# Reading a nanobody interface on a RidA family protein, one replacement at a time

The surface to picture is a shallow face built mostly from two helices of the target, with a little loop at its edge. Greasy and small side chains lie in the middle, and charged ones are scattered among and around them. The target is a RidA family protein from an unclassified Streptomyces; the sequence below may be only one domain of it. RidA proteins are best known for clearing reactive enamine and imine intermediates.

The binder is a nanobody, a single antibody domain that reaches its target mainly through three loops, CDR1 to CDR3. Structures and outcomes here are all computed, by a model that may not reflect real binding; nothing was measured.

Target sequence: MSGGPVFTSGQGPLDPATNEMPADFAAQATRVLSNLVAVFEAAGSSKDRIVKCTCYLSDRKNFPEFNRVYREFFADCSPLPARTTVVAQLVREGVLVEIDAVAEV

Starting nanobody: EVQLVESGGGLVQPGGSLRLSCAASGRTFSKYFMGWFRQAPGQEREFVALIFLLGSVTDYSDSAKGRFTISRDNAKNTVYLQMNSLKPEDTGVYFCAADSAGTYKVDYWGQGTQVTVSS

Predicted structure:
Amino acid sequence: MSGGPVFTSGQGPLDPATNEMPADFAAQATRVLSNLVAVFEAAGSSKDRIVKCTCYLSDRKNFPEFNRVYREFFADCSPLPARTTVVAQLVREGVLVEIDAVAEV
Amino acid sequence: EVQLVESGGGLVQPGGSLRLSCAASGRTFSKYFMGWFRQAPGQEREFVALIFLLGSVTDYSDSAKGRFTISRDNAKNTVYLQMNSLKPEDTGVYFCAADSAGTYKVDYWGQGTQVTVSS
């Protein structure tokens, strides 16, 4: 154990294999969550050890779809990570969703 | 441990359709993101499609979007790829994949099924 929780910076929707960002919201949300888990795995954690996600959406109209993707992504986790979701103007053009998170090690 | 066995490949003419199946054996199929990858001769394996644990969320490569549909039946431990409007560039070996973390890092691969699109 590294002695305490791991915190990530905000993760965006860039596909690490292609360096491209999908245009579609559900695809962006998927890539953000995948990138998030990859960061935690590199730090010695795992998806099921994520305890808190802070989620930033560029538009509230995407919230129902975000809920669907988030819930299904973590469907095998009990408990689900605690979540705060807000609407914010995101700094990179084209980014619809960003997430930072905390996991145990 | 998960074992994956693909079926449904074959020879088809351009514009045709195929449905691939992947039977999973072993425990806890429903905890895996399931996917399809393909490999043309002399090329690296490339992503085709992914489906989340409950089957309602999917992701596709640009080449697959609009033509291919991934689905799963958790009661039968089976994942499918419906391939329509097939083109010669879709030729390759198609591999079923299981990914426990949703990171596109595959934990288990099937042996592959050959799809050949030619006249």

Residues are numbered sequentially along each chain. On the target, one helix offers A26, A27, T30, S34, V37, A38 and E41, the other offers R68, V69, E72 and F73, and D24, A75 and D76 sit in loops. In the starting binder, CDR2 covers most of the second helix, CDR3 lies along the first, and F33 of CDR1 reaches F73. Each design below changes the best design so far, which at first is the starting one.

## 1. G102->H with T103->N

Both residues sit in the binder's CDR3. The backbone of G102 hydrogen-bonds to the target's S34, and T103 rests against V37. Does replacing them with H and N together improve binding to the target?

No, the prediction is that it makes binding worse, and the starting design is kept. The model cannot settle on a pose for the variant, so there are no new contacts to read. One possible reason is size, since H puts a bulky ring where glycine had no side chain, but the two replacements came together and the blame can't be divided.

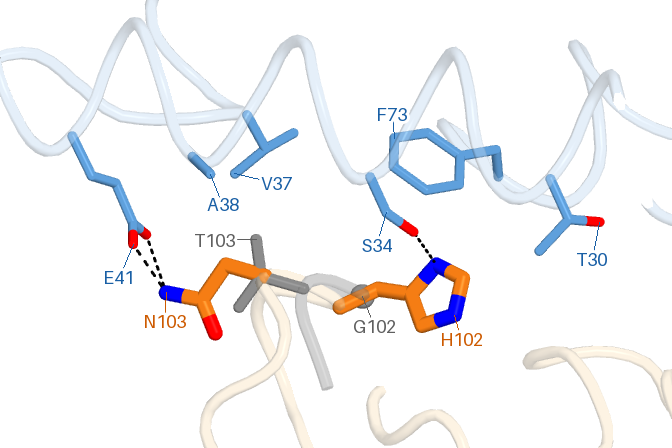
Close-up of T103->N and G102->H, with the old side chains in gray, the new ones in orange and the target's residues, including S34, V37 and E41, in blue. Each close-up shows one of several predicted models, with close polar atoms joined by dashes; the description keeps to bonds found in a majority of the models.

## 2. F52->G with A101->S

F52, in the binder's CDR2, lies against T30, V69, E72 and F73 of the target. A101, in CDR3, makes only glancing contact with V37, E41, K47 and F73. Predict the consequence of changing both for target engagement.

Probably weaker engagement, so the best design so far is unchanged. The predicted pose is again unreliable. Glycine has no side chain to fill the space of a phenyl ring, which likely costs contact, though this pair alone can't show whether A101->S also matters.

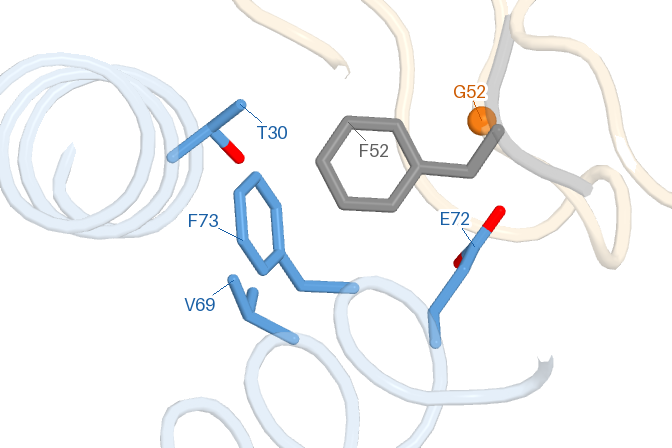
Close-up of F52->G, with the target's T30, V69, E72 and F73.

## 3. L54->F with T103->V

L54, in CDR2, packs against the target's E72 and A75 while its backbone hydrogen-bonds to E72. T103 in CDR3 touches V37. Assuming the variant with F54 and V103 were built, would it beat the running best at binding the target?

Probably not; it is predicted to fall far short, and the starting design stays in place. No trustworthy pose comes back. Valine is about the size of threonine and suits a greasy neighbor like V37, so the larger F54 is the likelier suspect, but nothing here separates the two.

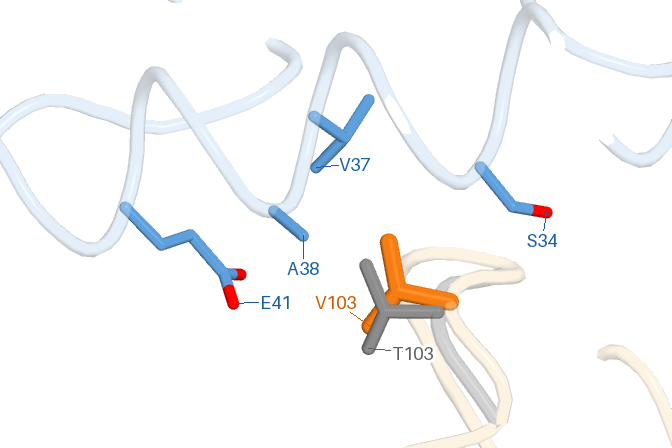
Close-up of T103->V, with the target's S34, V37, A38 and E41.

## 4. T103->R

Now T103, which rests against the target's V37, changes by itself to a long, positively charged residue. Should this replacement be prioritized when choosing which binders to make?

No particular reason; predicted binding is about the same, and the best design so far is not displaced. This time the pose is clear. R103 packs against S34, A38 and E41 and forms a salt bridge with E41, but the contact with V37 is gone. The new charge pairing may simply offset what is lost.

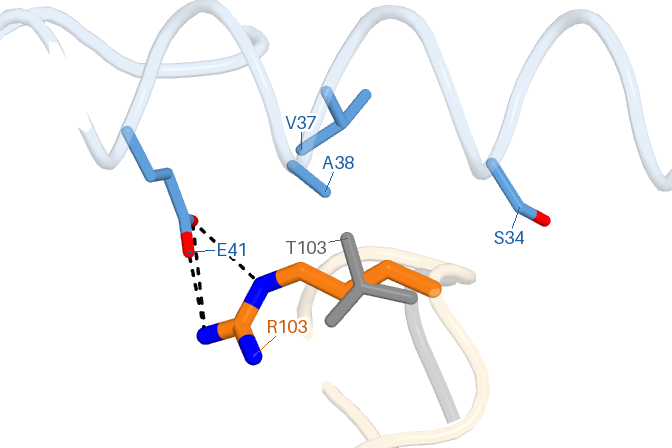
Close-up of T103->R, with the target's S34, V37, A38 and E41.

## 5. F33->L

F33 is the binder's one CDR1 contact, laying its ring against the target's F73. Leucine is also greasy, but smaller and not aromatic. What's the effect of the replacement on binding to the target?

Negative, by prediction, and the starting design carries on. The model offers no dependable pose, so the contacts can't say why. A plausible reading is that a greasy side chain isn't enough here, and that F73 favors an aromatic partner.

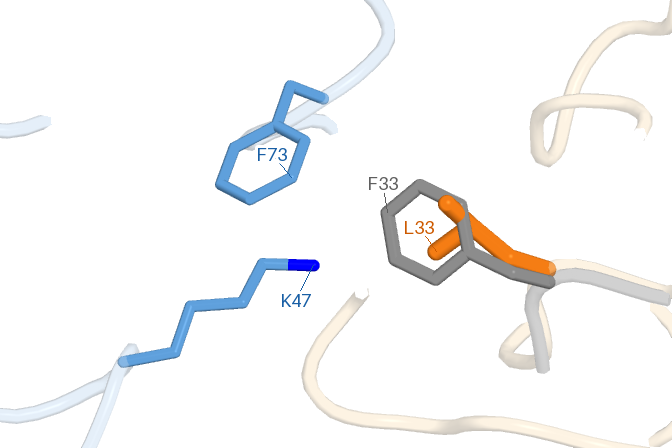
Close-up of F33->L, with the target's K47 and F73.

## 6. F52->G

Here F52->G returns without a companion. The phenyl ring against T30, V69, E72 and F73 is removed, and A101 is left alone. Does this improve binding to the target?

No, it is predicted to make binding worse, and the best design so far is still the starting one. The pose is once more too uncertain to read. Losing the ring is therefore enough to weaken the prediction by itself, and the earlier pair says little against A101->S.

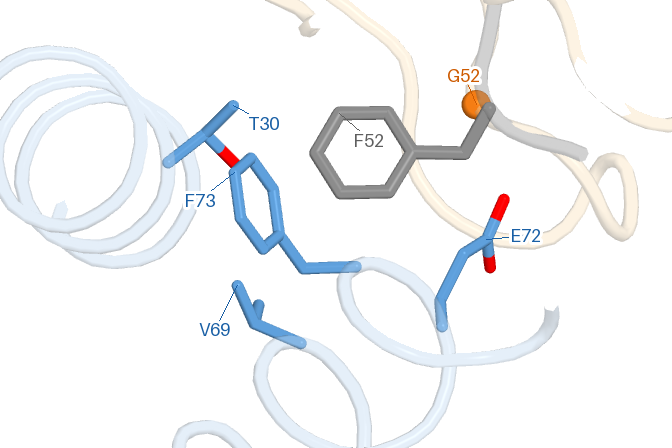
Close-up of F52->G on its own, with the target's T30, V69, E72 and F73.

## 7. F52->W with L53->I

The same CDR2 position now receives a larger aromatic ring, while its neighbor L53, which touches the target's A75 and D76, becomes isoleucine. Predict the consequence for target engagement.

Probably weaker engagement, and the variant is set aside. W52 keeps all four of the old partners, T30, V69, E72 and F73, but I53 touches only D76. Nearby, V57 no longer packs against R68 and V69, and D59 loses its salt bridge with R31. The bulkier ring may be crowding the loop, though L53->I could share in the effect.

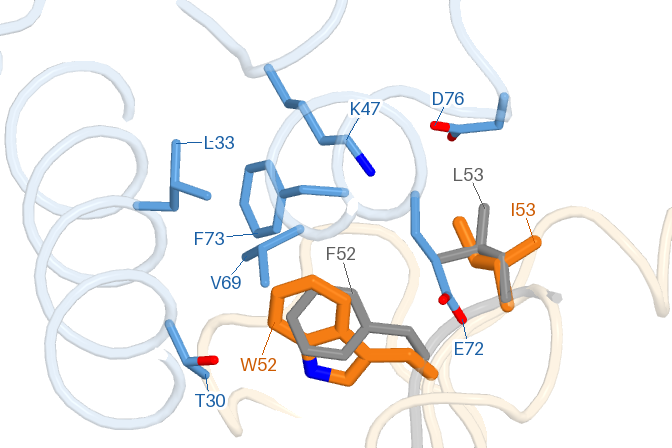
Close-up of F52->W and L53->I, with target residues including T30, V69, E72, F73 and D76.

## 8. S56->H

S56, in CDR2, has backbone hydrogen bonds to the target's R68 and E72, and its side chain adds another to E72. Assuming the S56->H variant were built, would it beat the running best at binding the target?

Probably not; the prediction has them about even, so the starting design is retained. H56 keeps both backbone hydrogen bonds but not the side-chain one. V57 gains a backbone hydrogen bond to E72, while D59 loses its salt bridge with R31. Gains and losses may roughly cancel.

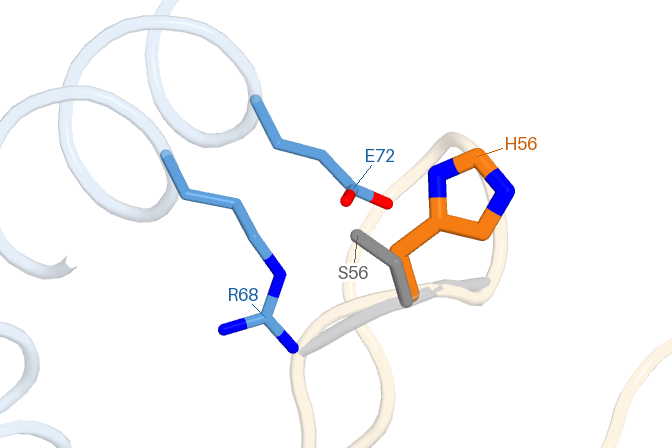
Close-up of S56->H, with the target's R68 and E72.

## 9. K105->R

K105, in CDR3, forms a salt bridge with the target's E41. Arginine carries the same positive charge on a differently shaped side chain. Should this replacement be prioritized when choosing which binders to make?

No, deprioritize it; binding is predicted to fall, and the best design so far remains the starting one. No reliable pose emerges. Since the charge is conserved, charge alone can't account for the drop, and the contacts leave the cause open.

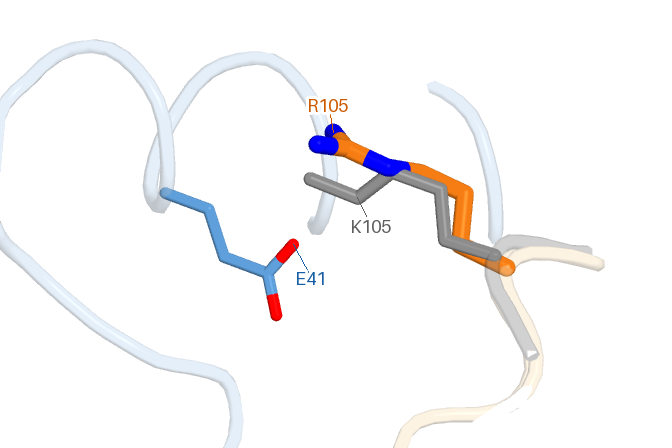
Close-up of K105->R, with the target's E41.

## 10. D59->V with Y104->L

D59, in CDR2, has a salt bridge with the target's R31. Y104, in CDR3, packs against R31 and S34. Both become greasy, smaller in the case of Y104. What's the effect on binding to the target?

Positive, by prediction, and this variant becomes the best design so far. V59 settles against A26 and A27, and L104 keeps S34 but leaves R31. The backbones of L53 and V57 each gain a hydrogen bond to E72. Greasy V59 suits two alanines, which may outweigh the lost salt bridge, but the pair must share the credit.

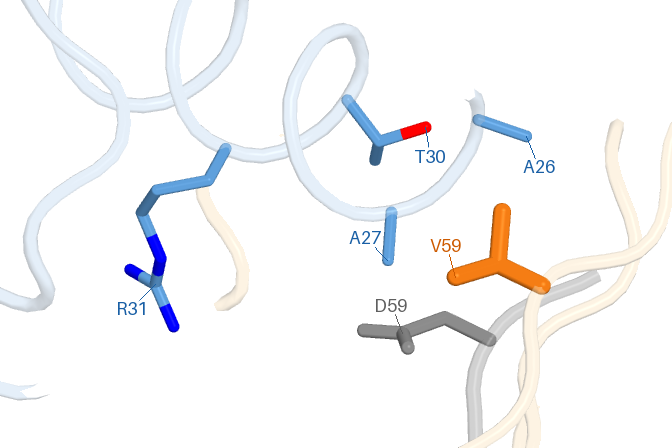
Close-up of D59->V, with the target's A26, A27, T30 and R31.

## 11. G55->N

From here the binder carries V59 and L104. G55, in CDR2, contributes a backbone hydrogen bond to the target's E72 and has no side chain of its own. Does G55->N improve binding to the target?

No, it is predicted to make binding much worse, and the design with V59 and L104 is kept. The model finds no pose it can stand behind. Asparagine adds bulk where there was none, and there may be no room for it so close to the target.

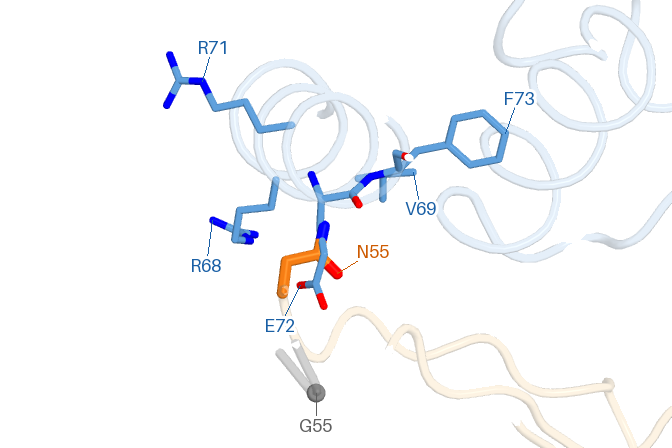
Close-up of G55->N laid onto the earlier design's pose, with target residues including R68, V69 and E72.

## 12. F33->T

F33 still lies against the target's F73. Threonine is small and partly polar. Predict the consequence of F33->T for target engagement.

Probably weaker engagement, and the best design so far holds its place. T33 has no lasting contact with the target. T103 picks up S34 and F73, but the backbones of L53 and G55 lose their hydrogen bonds to E72, and L53 leaves D76. Like leucine before it, threonine can't offer F73 an aromatic ring, which is the likely common thread.

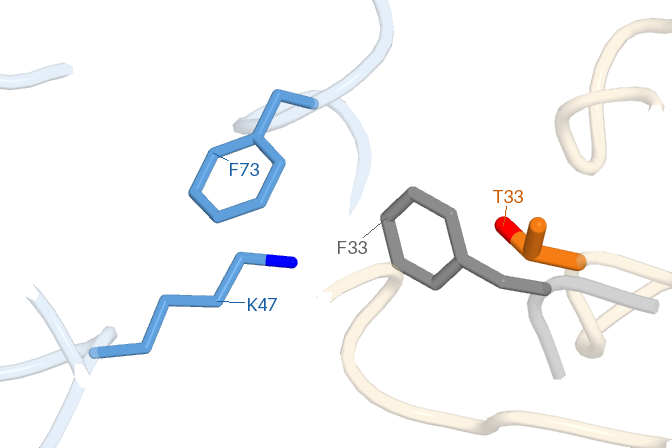
Close-up of F33->T, with the target's K47 and F73.

## 13. L104->N

L104, which arrived alongside V59, packs against the target's S34. Asparagine is similar in size but polar. Assuming the L104->N variant were built, would it beat the running best at binding the target?

Probably not; it is expected to fall well short, and L104 stays. There is no firm pose to compare. With size nearly matched, the switch from greasy to polar is the likeliest cause.

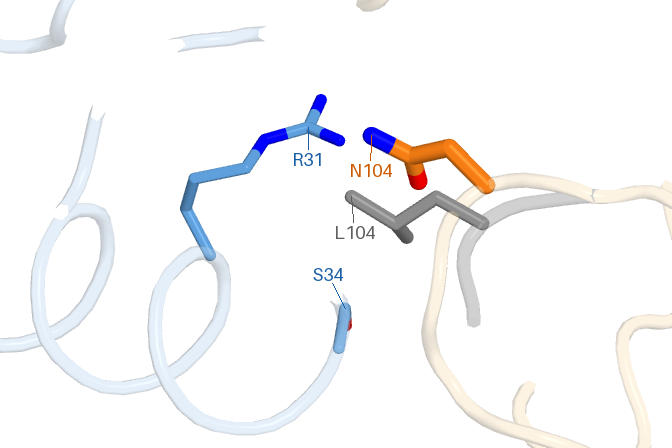
Close-up of L104->N laid onto the earlier design's pose, with the target's R31 and S34.

## 14. G102->D

G102's backbone hydrogen-bonds to the target's S34. The replacement adds a short, negatively charged side chain. Should G102->D be prioritized when choosing which binders to make?

No, deprioritize it; binding is predicted to fall sharply, and G102 is retained. The pose can't be trusted. Aspartate, like the histidine tried here in a pair, puts a side chain where glycine has none, and that added bulk may be the problem.

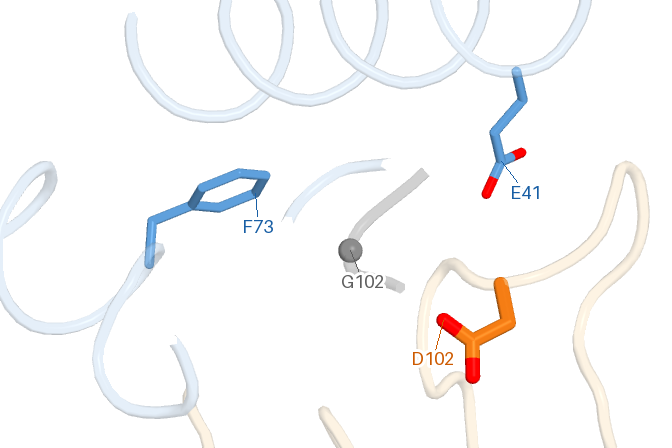
Close-up of G102->D laid onto the earlier design's pose, with the target's E41 and F73.

## 15. F52->R

F52 keeps its place against the target's T30, V69, E72 and F73. Arginine is long and positively charged, so it could in principle pair with E72. What's the effect of F52->R on binding to the target?

Negative, and by a wide margin in the prediction, so F52 stays. No pose is firm enough to show whether any pairing with E72 forms. A charged group is probably a poor guest beside the greasy V69 and F73.

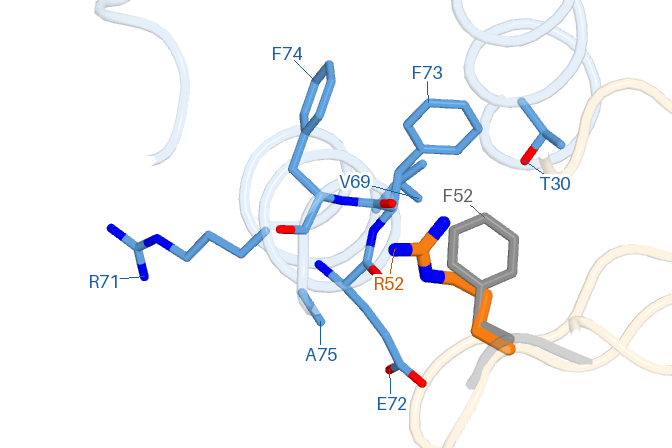
Close-up of F52->R laid onto the earlier design's pose, with target residues including T30, V69, E72 and F73.

## 16. L53->G

In the best design so far, L53's backbone hydrogen-bonds to the target's E72 and its side chain packs against D76. Glycine removes that side chain entirely. Does L53->G improve binding to the target?

No, it's predicted to be roughly neutral, and L53 is kept. G53 only grazes E72, with both former contacts gone. The side chain was resting on a charged loop residue at the edge of the site, so it probably contributed little.

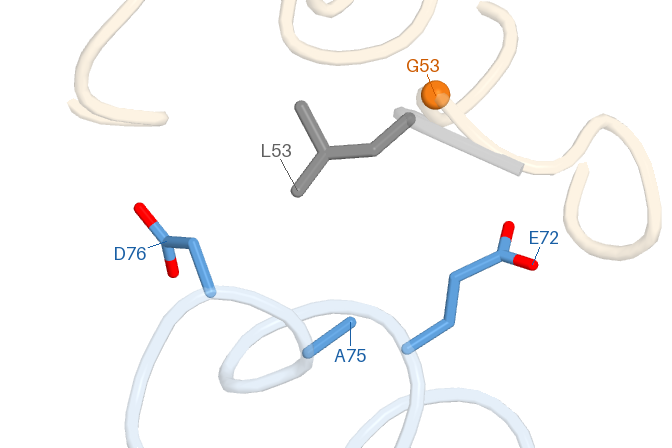
Close-up of L53->G, with the target's E72, A75 and D76.

## 17. S56->Y

S56 now makes two hydrogen bonds to the target's E72, one from its backbone and one from its side chain. Tyrosine brings a large aromatic ring. Predict the consequence of S56->Y for target engagement.

Probably stronger engagement, and Y56 joins V59 and L104 in the new best design. The backbone hydrogen bond to E72 remains, and the ring packs against E72 in place of the serine side chain's hydrogen bond. The broader contact surface is a reasonable explanation.

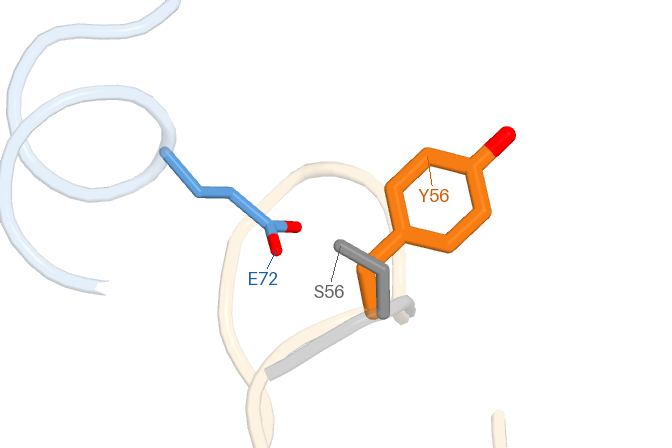
Close-up of S56->Y, with the target's E72.

## 18. G55->A

G55's backbone still hydrogen-bonds to the target's E72. Alanine is the smallest step up from glycine, adding one methyl group. Assuming the G55->A variant were built, would it beat the running best at binding the target?

Probably not; it is predicted to fall short, and G55 remains. A55 keeps the hydrogen bond to E72, yet the binder's whole pose shifts. Even a methyl group may be too much here, in line with the larger loss predicted for asparagine.

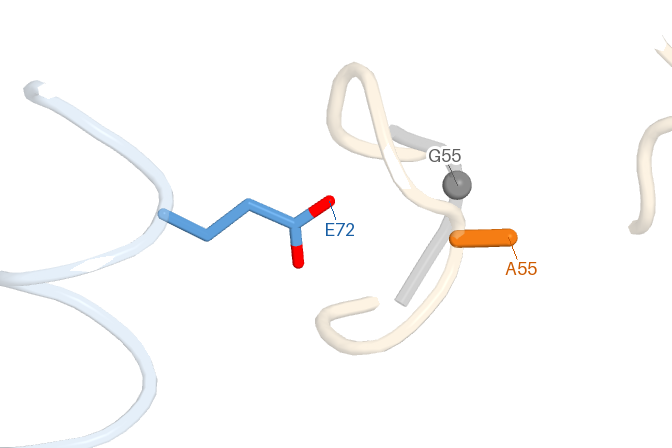
Close-up of G55->A, with the target's E72.

## 19. A101->S

A101, in CDR3, brushes the target's V37, E41, K47 and F73 without settling on any of them. Serine adds a small polar group. Should A101->S be prioritized when choosing which binders to make?

Yes, prioritize it; binding is predicted to rise, and S101 is carried forward. The contacts don't explain why. S101 still only brushes V37, E41 and K47, it no longer reaches F73, and the neighboring G102 loses its backbone hydrogen bond to S34.

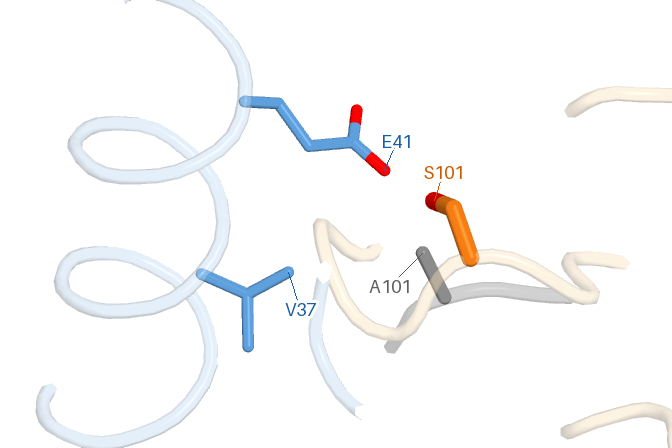
Close-up of A101->S, with the target's V37 and E41.

## What this target wants from a binder

The last variant is the best overall. It differs from the starting nanobody by S56->Y, D59->V, A101->S and Y104->L, and is predicted to bind far better than the start.

Final nanobody: EVQLVESGGGLVQPGGSLRLSCAASGRTFSKYFMGWFRQAPGQEREFVALIFLLGYVTVYSDSAKGRFTISRDNAKNTVYLQMNSLKPEDTGVYFCAADSSGTLKVDYWGQGTQVTVSS

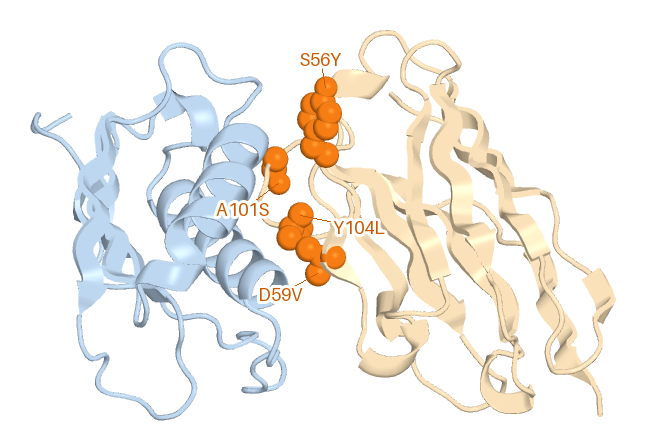
The whole final complex, with the target in pale blue, the binder in pale orange and the side chains that differ from the start as orange spheres.

The predictions favor aromatic rings facing the second helix. At 33, phenylalanine against the target's F73 is preferred to leucine or threonine. At 52, phenylalanine against T30, V69, E72 and F73 is preferred to glycine and, by more, to arginine; tryptophan also did worse, but only alongside L53->I. At 56, tyrosine against E72 is favored over serine, while histidine in the earlier background changed little.

Glycine looks valuable at 55, where alanine is predicted to cost something and asparagine a great deal. It also seems preferred at 102, where aspartate did far worse and histidine did worse in a pair. The hydrogen bond from G102 to S34 is probably not the reason, since the final design lacks it.

Along the first helix, small or greasy side chains seem to suit. V59 sits by A27 and L104 by S34. They arrived together, so their separate shares are unknown, but asparagine at 104 is predicted to be much worse than leucine.

Some positions look forgiving. T103 accepts arginine and L53 accepts glycine with little predicted change. Others stay open: L54->F was tried only with T103->V, the penalty for K105->R has no clear cause, and neither does the gain from S101.

For a new binder, then, the predictions favor keeping F33, F52, G55 and G102, offering an aromatic at 56 and greasy residues at 59 and 104, and avoiding charge at 52, polar groups at 104 and any added side chain at 55.